# Helical minibinder edits against an M67 family metallopeptidase from Paenibacillus

## The starting design and how it sat

The target was an M67 family metallopeptidase from Paenibacillus, possibly one domain of a longer protein. The binder was an 80-residue helical minibinder. Structures and binding outcomes alike were computed here, and nothing was measured at the bench.

Target sequence: MNQSWILPPDIRDEMLQDGQQRYPEEACGLLLGTFDGRIGRIERFFPVANHSQTPLHAFELDPVAWVRSCFDPQLIGVYHTHPNSPPRPSPEDLRQLPNFADRLRLYLIGGRMHSFNDKPNANPSNDKPPGEPDGFTLQAYGISAHTGGYSLLPVKLRED

Starting binder sequence: MTFKEKVEQASIDQLMAKLKAFVNVVVDDEGFNKRVNAMSDGKELIAAVEEVLKNIKGNPIGEELKDDIELAIARLKELL

Modelled complex:
């Protein structure tokens, strides 16, 4: 899909700070904004308590917060973190996807690469390339319907 | 926007989807939830949700959401 999503820097910083505050648990929350079918804009991040019985490895949105957010016409996405793994959907994330698929457009995952093997640091000064601090990154996925279910497809995320 | 303002801007379809989400969260009965999710008639859905609300005592999620859901029902009734 030719979707592109805009994430303003102050909202990105808010999400990253929230994820660090909840480490080592998966942080989660809801995203409000606009989407016209091709271009999305994230306008608010609403952090939500993780009600999972295994919050180190899974997320479940607080059910009260979820139901209340379903009344918001600007509800467009869900976010969660993988505190110690890459920002890619897990098998559990994919099994839970039908719970969101008809209500949401954007699935945003924060995570950490265990190493920077795909991008070795060639800089001999020891520390301060401009880049992701600590290796935490965000990946955006659109929700695609097909015969037999739903899938997550990578989409462009602009972090201005 | 306040919750009341969000309810006032919602379409019939959005209100029905939100009422179904409420039932799915507070009722632990797969057959009932399946019937509710399949409802296309707003008056039928309102009746089902009102029945759930009558029996909500002792359900802390339902009790916390009760006033919000009653606002959504009232709005849906206005639109139908």
């Amino acid at each position: 899909m030719n979707q592109s999503w805009i994430l303003p820097p102050d909202i990105r910083d808010e999400m990253l700070q929230d994820g660090q505050q909840r480490y080592p648990e998966e942080a989660c929350g809801l995203l409000l904004g606009t989407f016209d079918g091709r271009i999305g804009r994230i306008e608010r991040f609403f952090p939500v308590a993780n009600h999972s019985q295994t919050p180190l490895h899974a997320f479940e949105l607080d059910p009260v917060a979820w139901v209340r957010s379903c009344f918001d016409p600007q509800l467009i996405g869900v976010y969660h973190t993988h505190p110690n793994s890459p920002p890619r959907p897990s098998p559990e994330d994919l099994r839970q996807l039908p719970n969101f698929a008809d209500r949401l457009r954007l699935y945003l995952i924060g995570g950490r690469m265990h190493s920077f093997n795909d991008k070795p640091n060639a800089n001999p000064s020891n520390d301060k390339p401009p880049g992701e601090p600590d290796g935490f990154t965000l990946q955006a996925y659109g929700i695609s319907a097909h015969t037999g279910g739903y899938s997550l497809l990578p989409v462009k995320l602009r972090e201005d | 926007m306040t919750f009341k303002e969000k309810v006032e801007q919602a379409s019939i379809d959005q209100l029905m989807a939100k009422l179904k989400a409420f039932v799915n969260v507070v009722v632990d009965d797969e057959g009932f939830n399946k019937r509710v999710n399949a409802m296309s008639d707003g008056k039928e859905l309102i009746a089902a949700v009102e029945e759930v609300l009558k029996n909500i005592k002792g359900n802390p999620i339902g009790e916390e959401l009760k006033d919000d859901i009653e606002l959504a029902i009232a709005r849906l009734k206005e639109l139908l």

The modelled binder lay against a target helix running from Pro63 to Phe71, the loop residues Asp72 and Pro73 just after it, and a second helical patch at Asp102 and Arg103. Three parts of the binder met this surface. On helix 1, Phe3, Lys6 and Val7 gathered around the target's Phe71, and Lys6 also paired with the acidic Asp72. On helix 2, Lys18 sat over Cys70 and Phe71, while Val25 rested on Pro63 and Val67. On helix 5, Ile61, Glu64, Leu65, Asp68, Ile69 and Ala72 followed the target helix from Pro63 to Phe71, with Glu64 and Asp68 both forming salt bridges with the target's Arg68.

Each round below edited the best design so far, called the baseline, and was compared with it.

## Helix 5 beside Phe71 and Arg68

Round 1 tested Ile69Val. In the starting design, Ile69 packed against the target's Phe71. The edit scored level with the baseline, which stayed unchanged. Val69 kept no steady contact with the target, and contacts from the binder's Met1, Lys6 and Lys18 thinned as well. Valine is one carbon shorter, which may account for the lost reach to Phe71, a contact that seemed to carry little predicted weight.

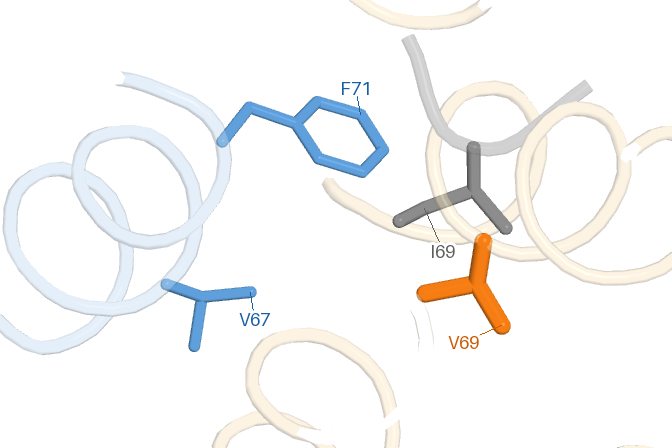
Close-up of Ile69Val near target residues Val67 and Phe71, with the old side chain in gray, the new one in orange and the target in blue. Each close-up shows one of several predicted models, with close polar atoms joined by dashes; some don't hold up in repeat predictions, and the text doesn't count them.

Round 2 tested Asp68Trp, further up the same helix, where Asp68 formed a salt bridge with the target's Arg68. The calculation strongly disfavored the edit, and Asp68 was kept. The model could not place Trp68 with confidence, so its contacts cannot be read. Tryptophan is large and carries no charge, so it probably could not replace the acid as a partner for arginine.

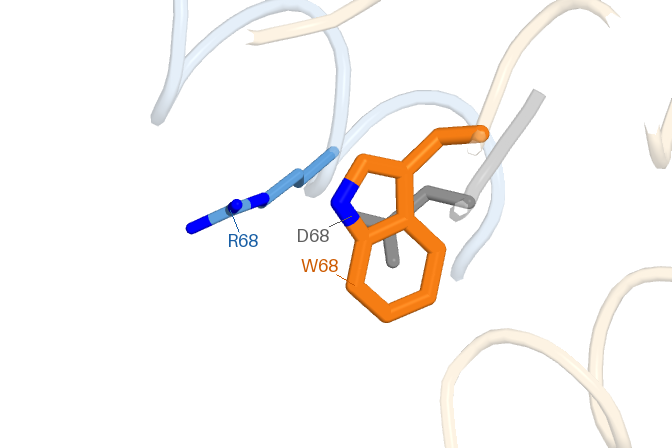
Close-up of Asp68Trp beside the target's Arg68.

## Helix 2 and nearby positions

Round 3 moved to helix 2 with Ala21Tyr. Ala21 made only slight contact with the target's Val67, Cys70 and Arg103. The larger residue was predicted to destabilize the complex, and the baseline stood. This happened although Tyr21 gained packing on Cys70 and Arg103 and a hydrogen bond with Asp102. The binder's Lys18 now lay close to Arg103, and repulsion between these two positive charges may have outweighed the new contacts.

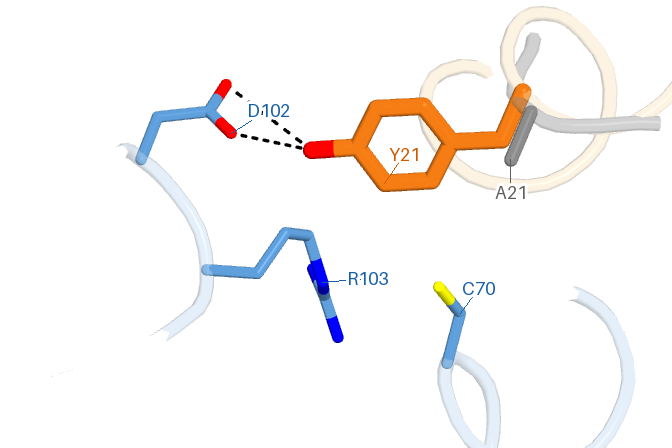
Close-up of Ala21Tyr with target residues Cys70, Asp102 and Arg103.

Round 4 tested Phe22Val, one position along. Phe22 only grazed the target's Val67. The edit scored below the baseline and was not carried forward. Val22 did pack on Val67, but the binder's Leu65 lost its contact with Arg68. Valine is much smaller than phenylalanine, so the swap may have left space unfilled, though the contacts alone do not settle the matter.

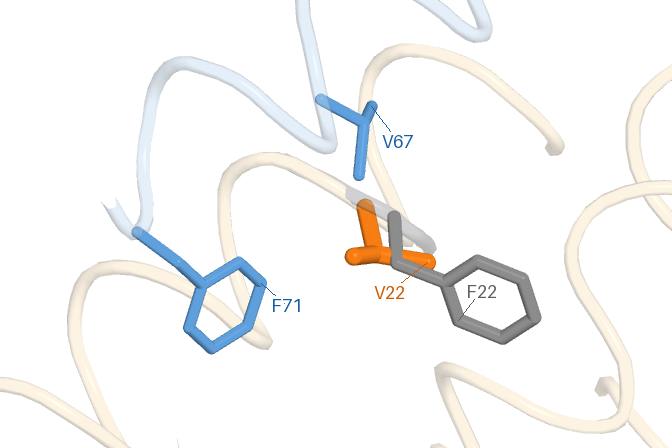
Close-up of Phe22Val with target residues Val67 and Phe71.

Round 5 turned to the start of helix 5 with Ile61Leu. Ile61 packed on the target's Pro63. This edit, too, was disfavored by the calculation, and isoleucine stayed. Leu61 still packed on Pro63, so the contacts do not explain the drop. The two side chains have the same number of atoms but branch differently, and that difference in shape is the only plain candidate.

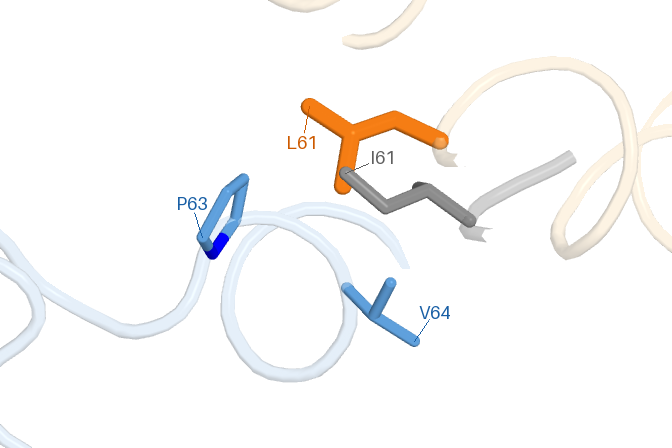
Close-up of Ile61Leu with target residues Pro63 and Val64.

Round 6 tested Lys43Asp on helix 4, at a position with no steady contact with the target. The calculation put the edited design on a par with the baseline, which was retained. Asp43 made no steady contact either. Reversing a charge this far from the interface probably had little to act on.

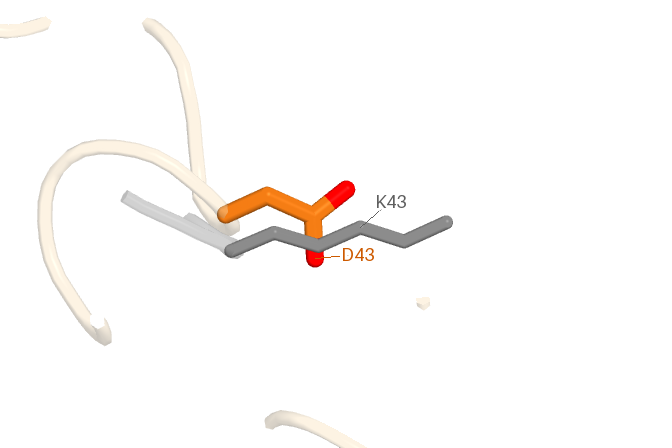
Close-up of Lys43Asp, where no target residue is close enough to be drawn.

Round 7 returned to helix 2 with Val25Ala. Val25 packed on the target's Pro63 and Val67. The shorter side chain was predicted to destabilize the complex, and Val25 remained in the baseline. Ala25 hardly reached either residue. The likely reason is simple: alanine offers less nonpolar surface to cover this greasy patch.

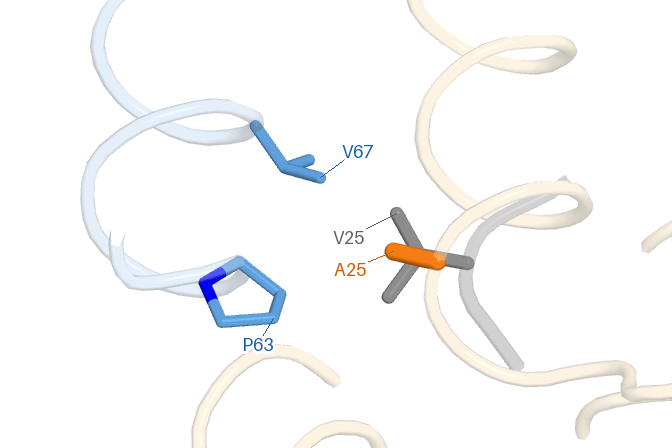
Close-up of Val25Ala with target residues Pro63 and Val67.

## The Val64 to Arg68 stretch under helix 5

Round 8 tested Glu64Tyr. Glu64 packed on the target's Val64 and formed a salt bridge with Arg68, while its backbone made a separate hydrogen bond to Arg68. The edited design scored far below the baseline, so Glu64 was kept. Tyr64 had no reliable predicted placement. Tyrosine is normally neutral, so the charge pairing with Arg68 was probably lost.

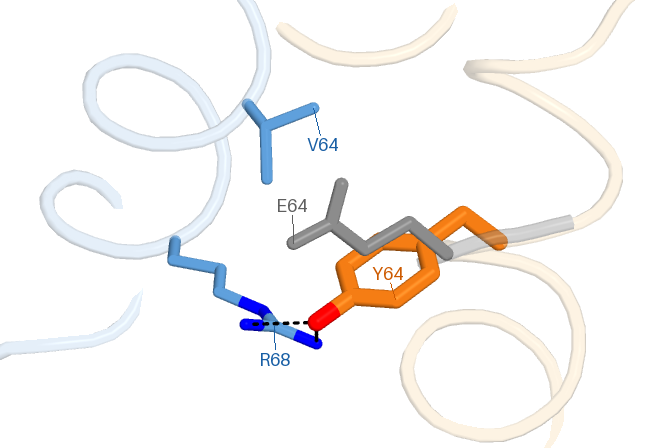
Close-up of Glu64Tyr with target residues Val64 and Arg68.

Round 9 revisited position 68 with Asp68Asn, a change that nearly preserved size while removing the negative charge. Asp68 still held its salt bridge with the target's Arg68 in the baseline. The calculation disfavored asparagine, though by less than it had tryptophan, and the aspartate stayed. The model was again unsure of the new side chain's position. Because the two residues are so alike in size, the missing charge is the likeliest cause.

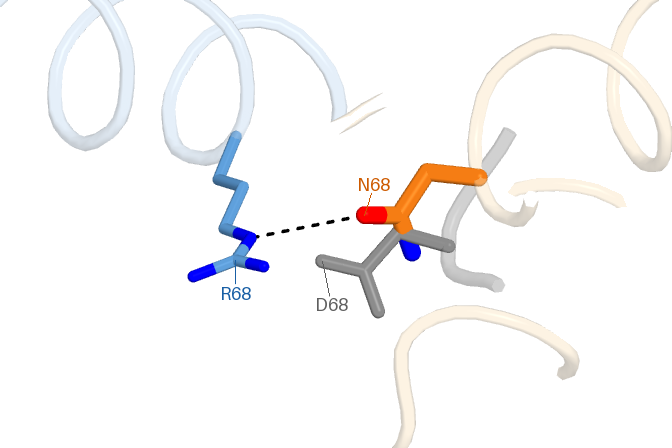
Close-up of Asp68Asn beside the target's Arg68.

Round 10 tested Leu65Met. Leu65 sat at the middle of the helix 5 contact, packed against the target's Val64, Val67 and Arg68. Methionine was predicted to destabilize the complex by a wide margin, and leucine was retained. The placement of Met65 was uncertain. Both residues are nonpolar and similar in size, so the size of the loss has no clear explanation in the contacts; methionine's more flexible chain may have fitted less well.

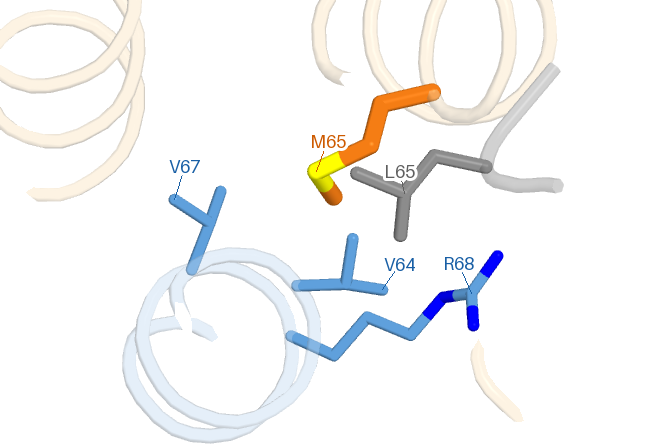
Close-up of Leu65Met with target residues Val64, Val67 and Arg68.

## The loop after helix 1, and helix 5 again

Round 11 tested Ala10Leu in the loop between helices 1 and 2. Ala10 had no steady contact with the target. The edit scored above the baseline and was carried forward. Leu10 packed on Phe71 and Pro73 of the target. Nearby, the binder's Gln9 gained contact with Pro73 and Phe22 with Val67, while Met1 gave up Pro73. The gain probably came from placing a larger nonpolar side chain against a nonpolar part of the target.

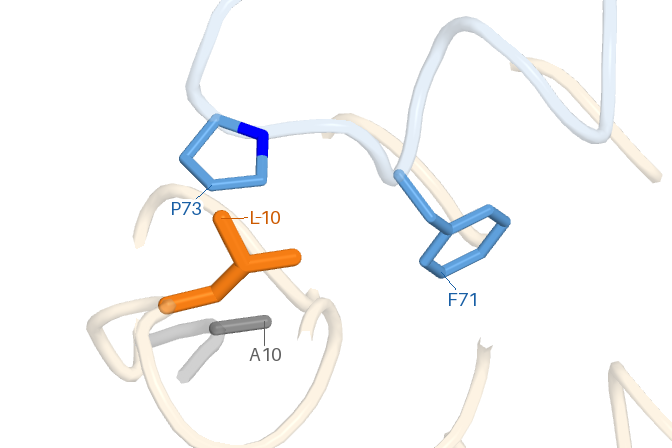
Close-up of Ala10Leu with target residues Phe71 and Pro73.

Round 12 repeated Glu64Tyr on the new baseline, where Glu64 had the same contacts as before: packing on the target's Val64, the salt bridge with Arg68, and the backbone hydrogen bond to Arg68. Once more the calculation strongly disfavored tyrosine, and the baseline did not change. This time Tyr64 was placed, and it packed on Val64 but kept neither link to Arg68. Nonpolar contact alone evidently did not make up for the lost charge pairing.

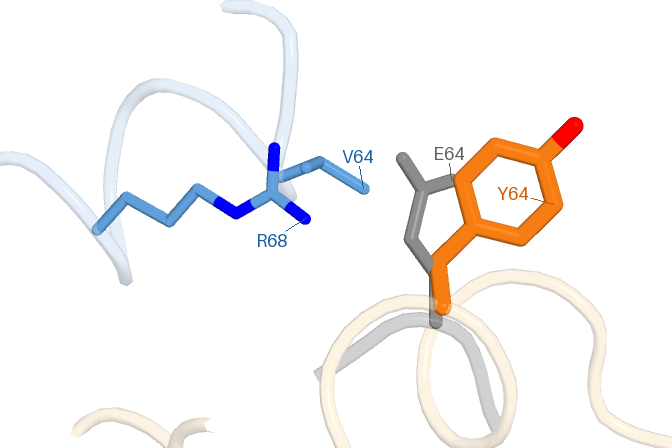
Close-up of Glu64Tyr, on the baseline carrying Leu10, with target residues Val64 and Arg68.

Round 13 tested Leu65Trp, again at the residue packed on the target's Val64, Val67 and Arg68. The edited design fell far below the baseline in the calculation, and Leu65 was kept. No trustworthy position was found for Trp65. Tryptophan is much bulkier than leucine and may have been too large for the space.

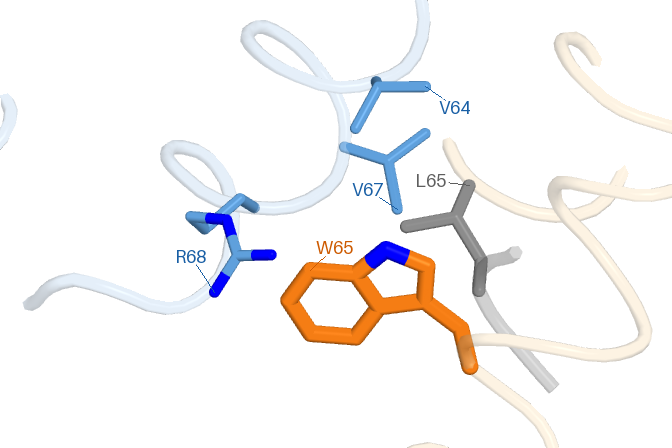
Close-up of Leu65Trp with target residues Val64, Val67 and Arg68.

## Helix 2 over Cys70

Round 14 tested Lys18Gly. Lys18 packed on the target's Cys70 and Phe71, and its side chain made a hydrogen bond to the backbone of Cys70. The edit was strongly favored by the calculation and became part of the baseline. Gly18 scarcely met Cys70 or Phe71, but the binder's Leu19 now packed on Phe71 and Val25 regained Pro63. Removing the long, charged side chain may have let nonpolar neighbors settle closer. Because glycine usually loosens helices, the size of the gain should be read with some caution.

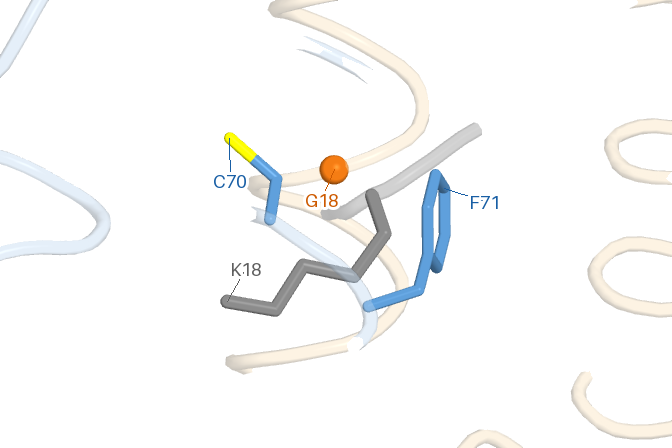
Close-up of Lys18Gly with target residues Cys70 and Phe71.

## Helix 1 around Phe71 and Asp72

Round 15 tested Lys6Leu. Lys6 packed on the target's Asp72 and Pro73 and formed a salt bridge with Asp72. The swap made no clear difference to the score, and lysine stayed in the baseline. Leu6 packed on Phe71 and Asp72. Around it, Gln14 and Ala17 gained contacts with Pro73 and Arg103, while Val7, Gln9 and Leu15 lost theirs. Nonpolar contact with Phe71 may roughly have paid for the lost salt bridge.

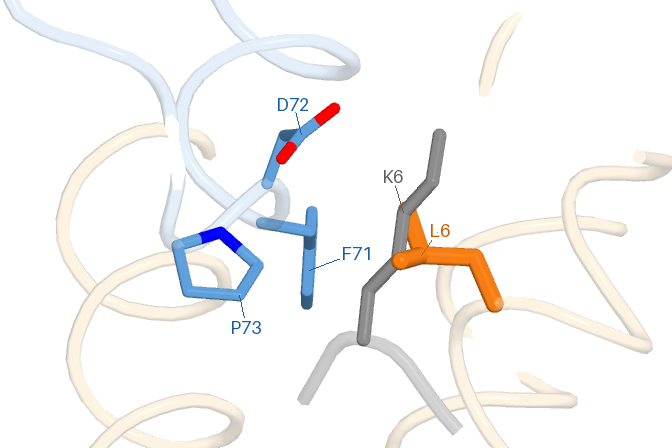
Close-up of Lys6Leu with target residues Phe71, Asp72 and Pro73.

Round 16 tested Phe3Gln, near the start of helix 1, where Phe3 packed on the target's Phe71. The edit was predicted to stabilize the complex and was carried forward. Gln3 made only light contact with Arg68 and Phe71, and Val7 lost its hold on Phe71. Elsewhere, Gln14 reached Arg103 and Ala21 reached Trp66. Losing the bulky aromatic ring may have allowed this resettling, but the link is uncertain.

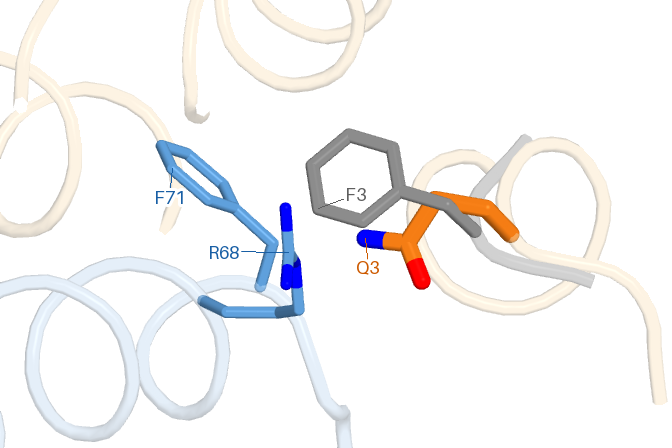
Close-up of Phe3Gln with target residues Arg68 and Phe71.

Round 17 tested Gln3Ile at the same position, where Gln3 lightly touched Arg68 and Phe71. Isoleucine matched the baseline in the calculation, and glutamine was kept. Ile3 touched only Phe71, again lightly, while Val7 recovered its packing there. With so little contact from either residue, polarity at this position probably mattered little.

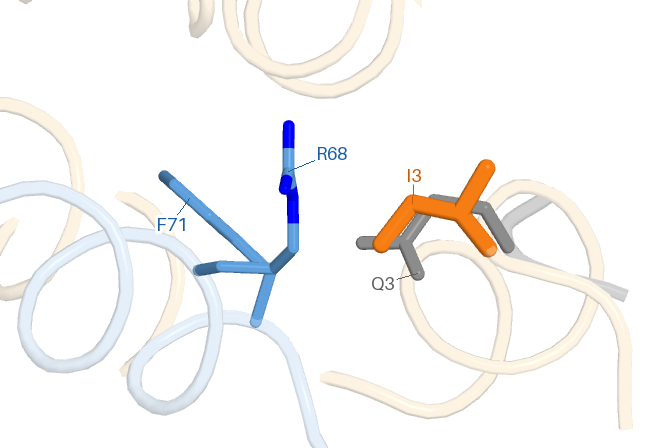
Close-up of Gln3Ile with target residues Arg68 and Phe71.

Round 18 returned to helix 5 with Ile69Gln. Ile69 packed on the target's Phe71. The result was neither favored nor disfavored, and isoleucine remained. Gln69 also packed on Phe71, so the main contact survived the change in polarity, which may explain the even score.

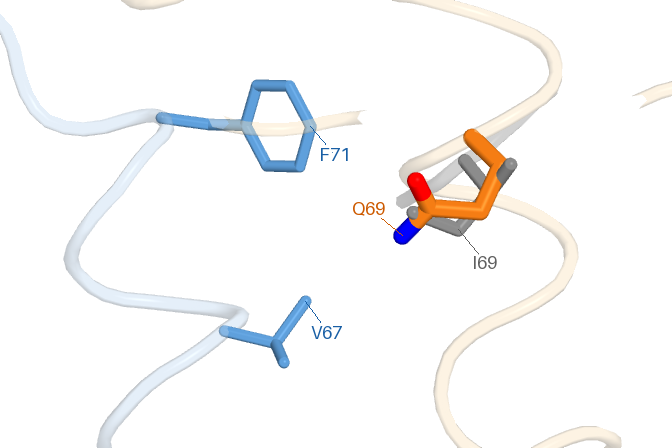
Close-up of Ile69Gln with target residues Val67 and Phe71.

## The best design and what this target wanted

The best design was the baseline set in round 16. It carried Ala10Leu, Lys18Gly and Phe3Gln, and it scored far above the starting design.

Best binder sequence: MTQKEKVEQLSIDQLMAGLKAFVNVVVDDEGFNKRVNAMSDGKELIAAVEEVLKNIKGNPIGEELKDDIELAIARLKELL

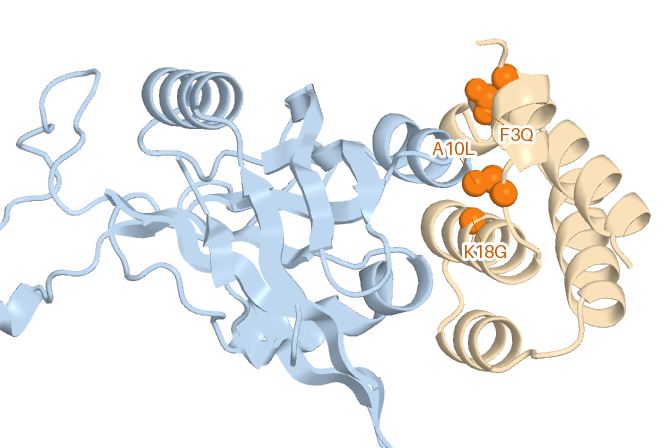
The whole final complex, with the target in pale blue, the binder in pale orange and the side chains that differ from the start shown as orange spheres.

The predictions favored a binder built around helix 5. Positions 64 and 68 called for acidic side chains facing the target's Arg68: tyrosine at 64 failed on two baselines, and both neutral replacements at 68 lowered the score. Between them, position 65 favored leucine, with methionine and tryptophan both strongly disfavored. Isoleucine at 61 was preferred to leucine, for reasons the contacts did not show.

On helix 2, the predictions favored valine over alanine at 25, against Pro63 and Val67, and phenylalanine over valine at 22. They favored small residues at 18 and 21, on the evidence of one replacement at each. In the loop, a nonpolar leucine at 10 suited Phe71 and Pro73.

Other positions were more forgiving. Position 3 did better without phenylalanine, whether glutamine or isoleucine replaced it, and positions 6 and 69 accepted quite different side chains with little predicted change. The main things to avoid were losing negative charge opposite Arg68, reshaping the leucine at 65, and assuming that more contacts meant a better design: Tyr21 added contacts and scored worse, while Gly18 gave them up and scored far better.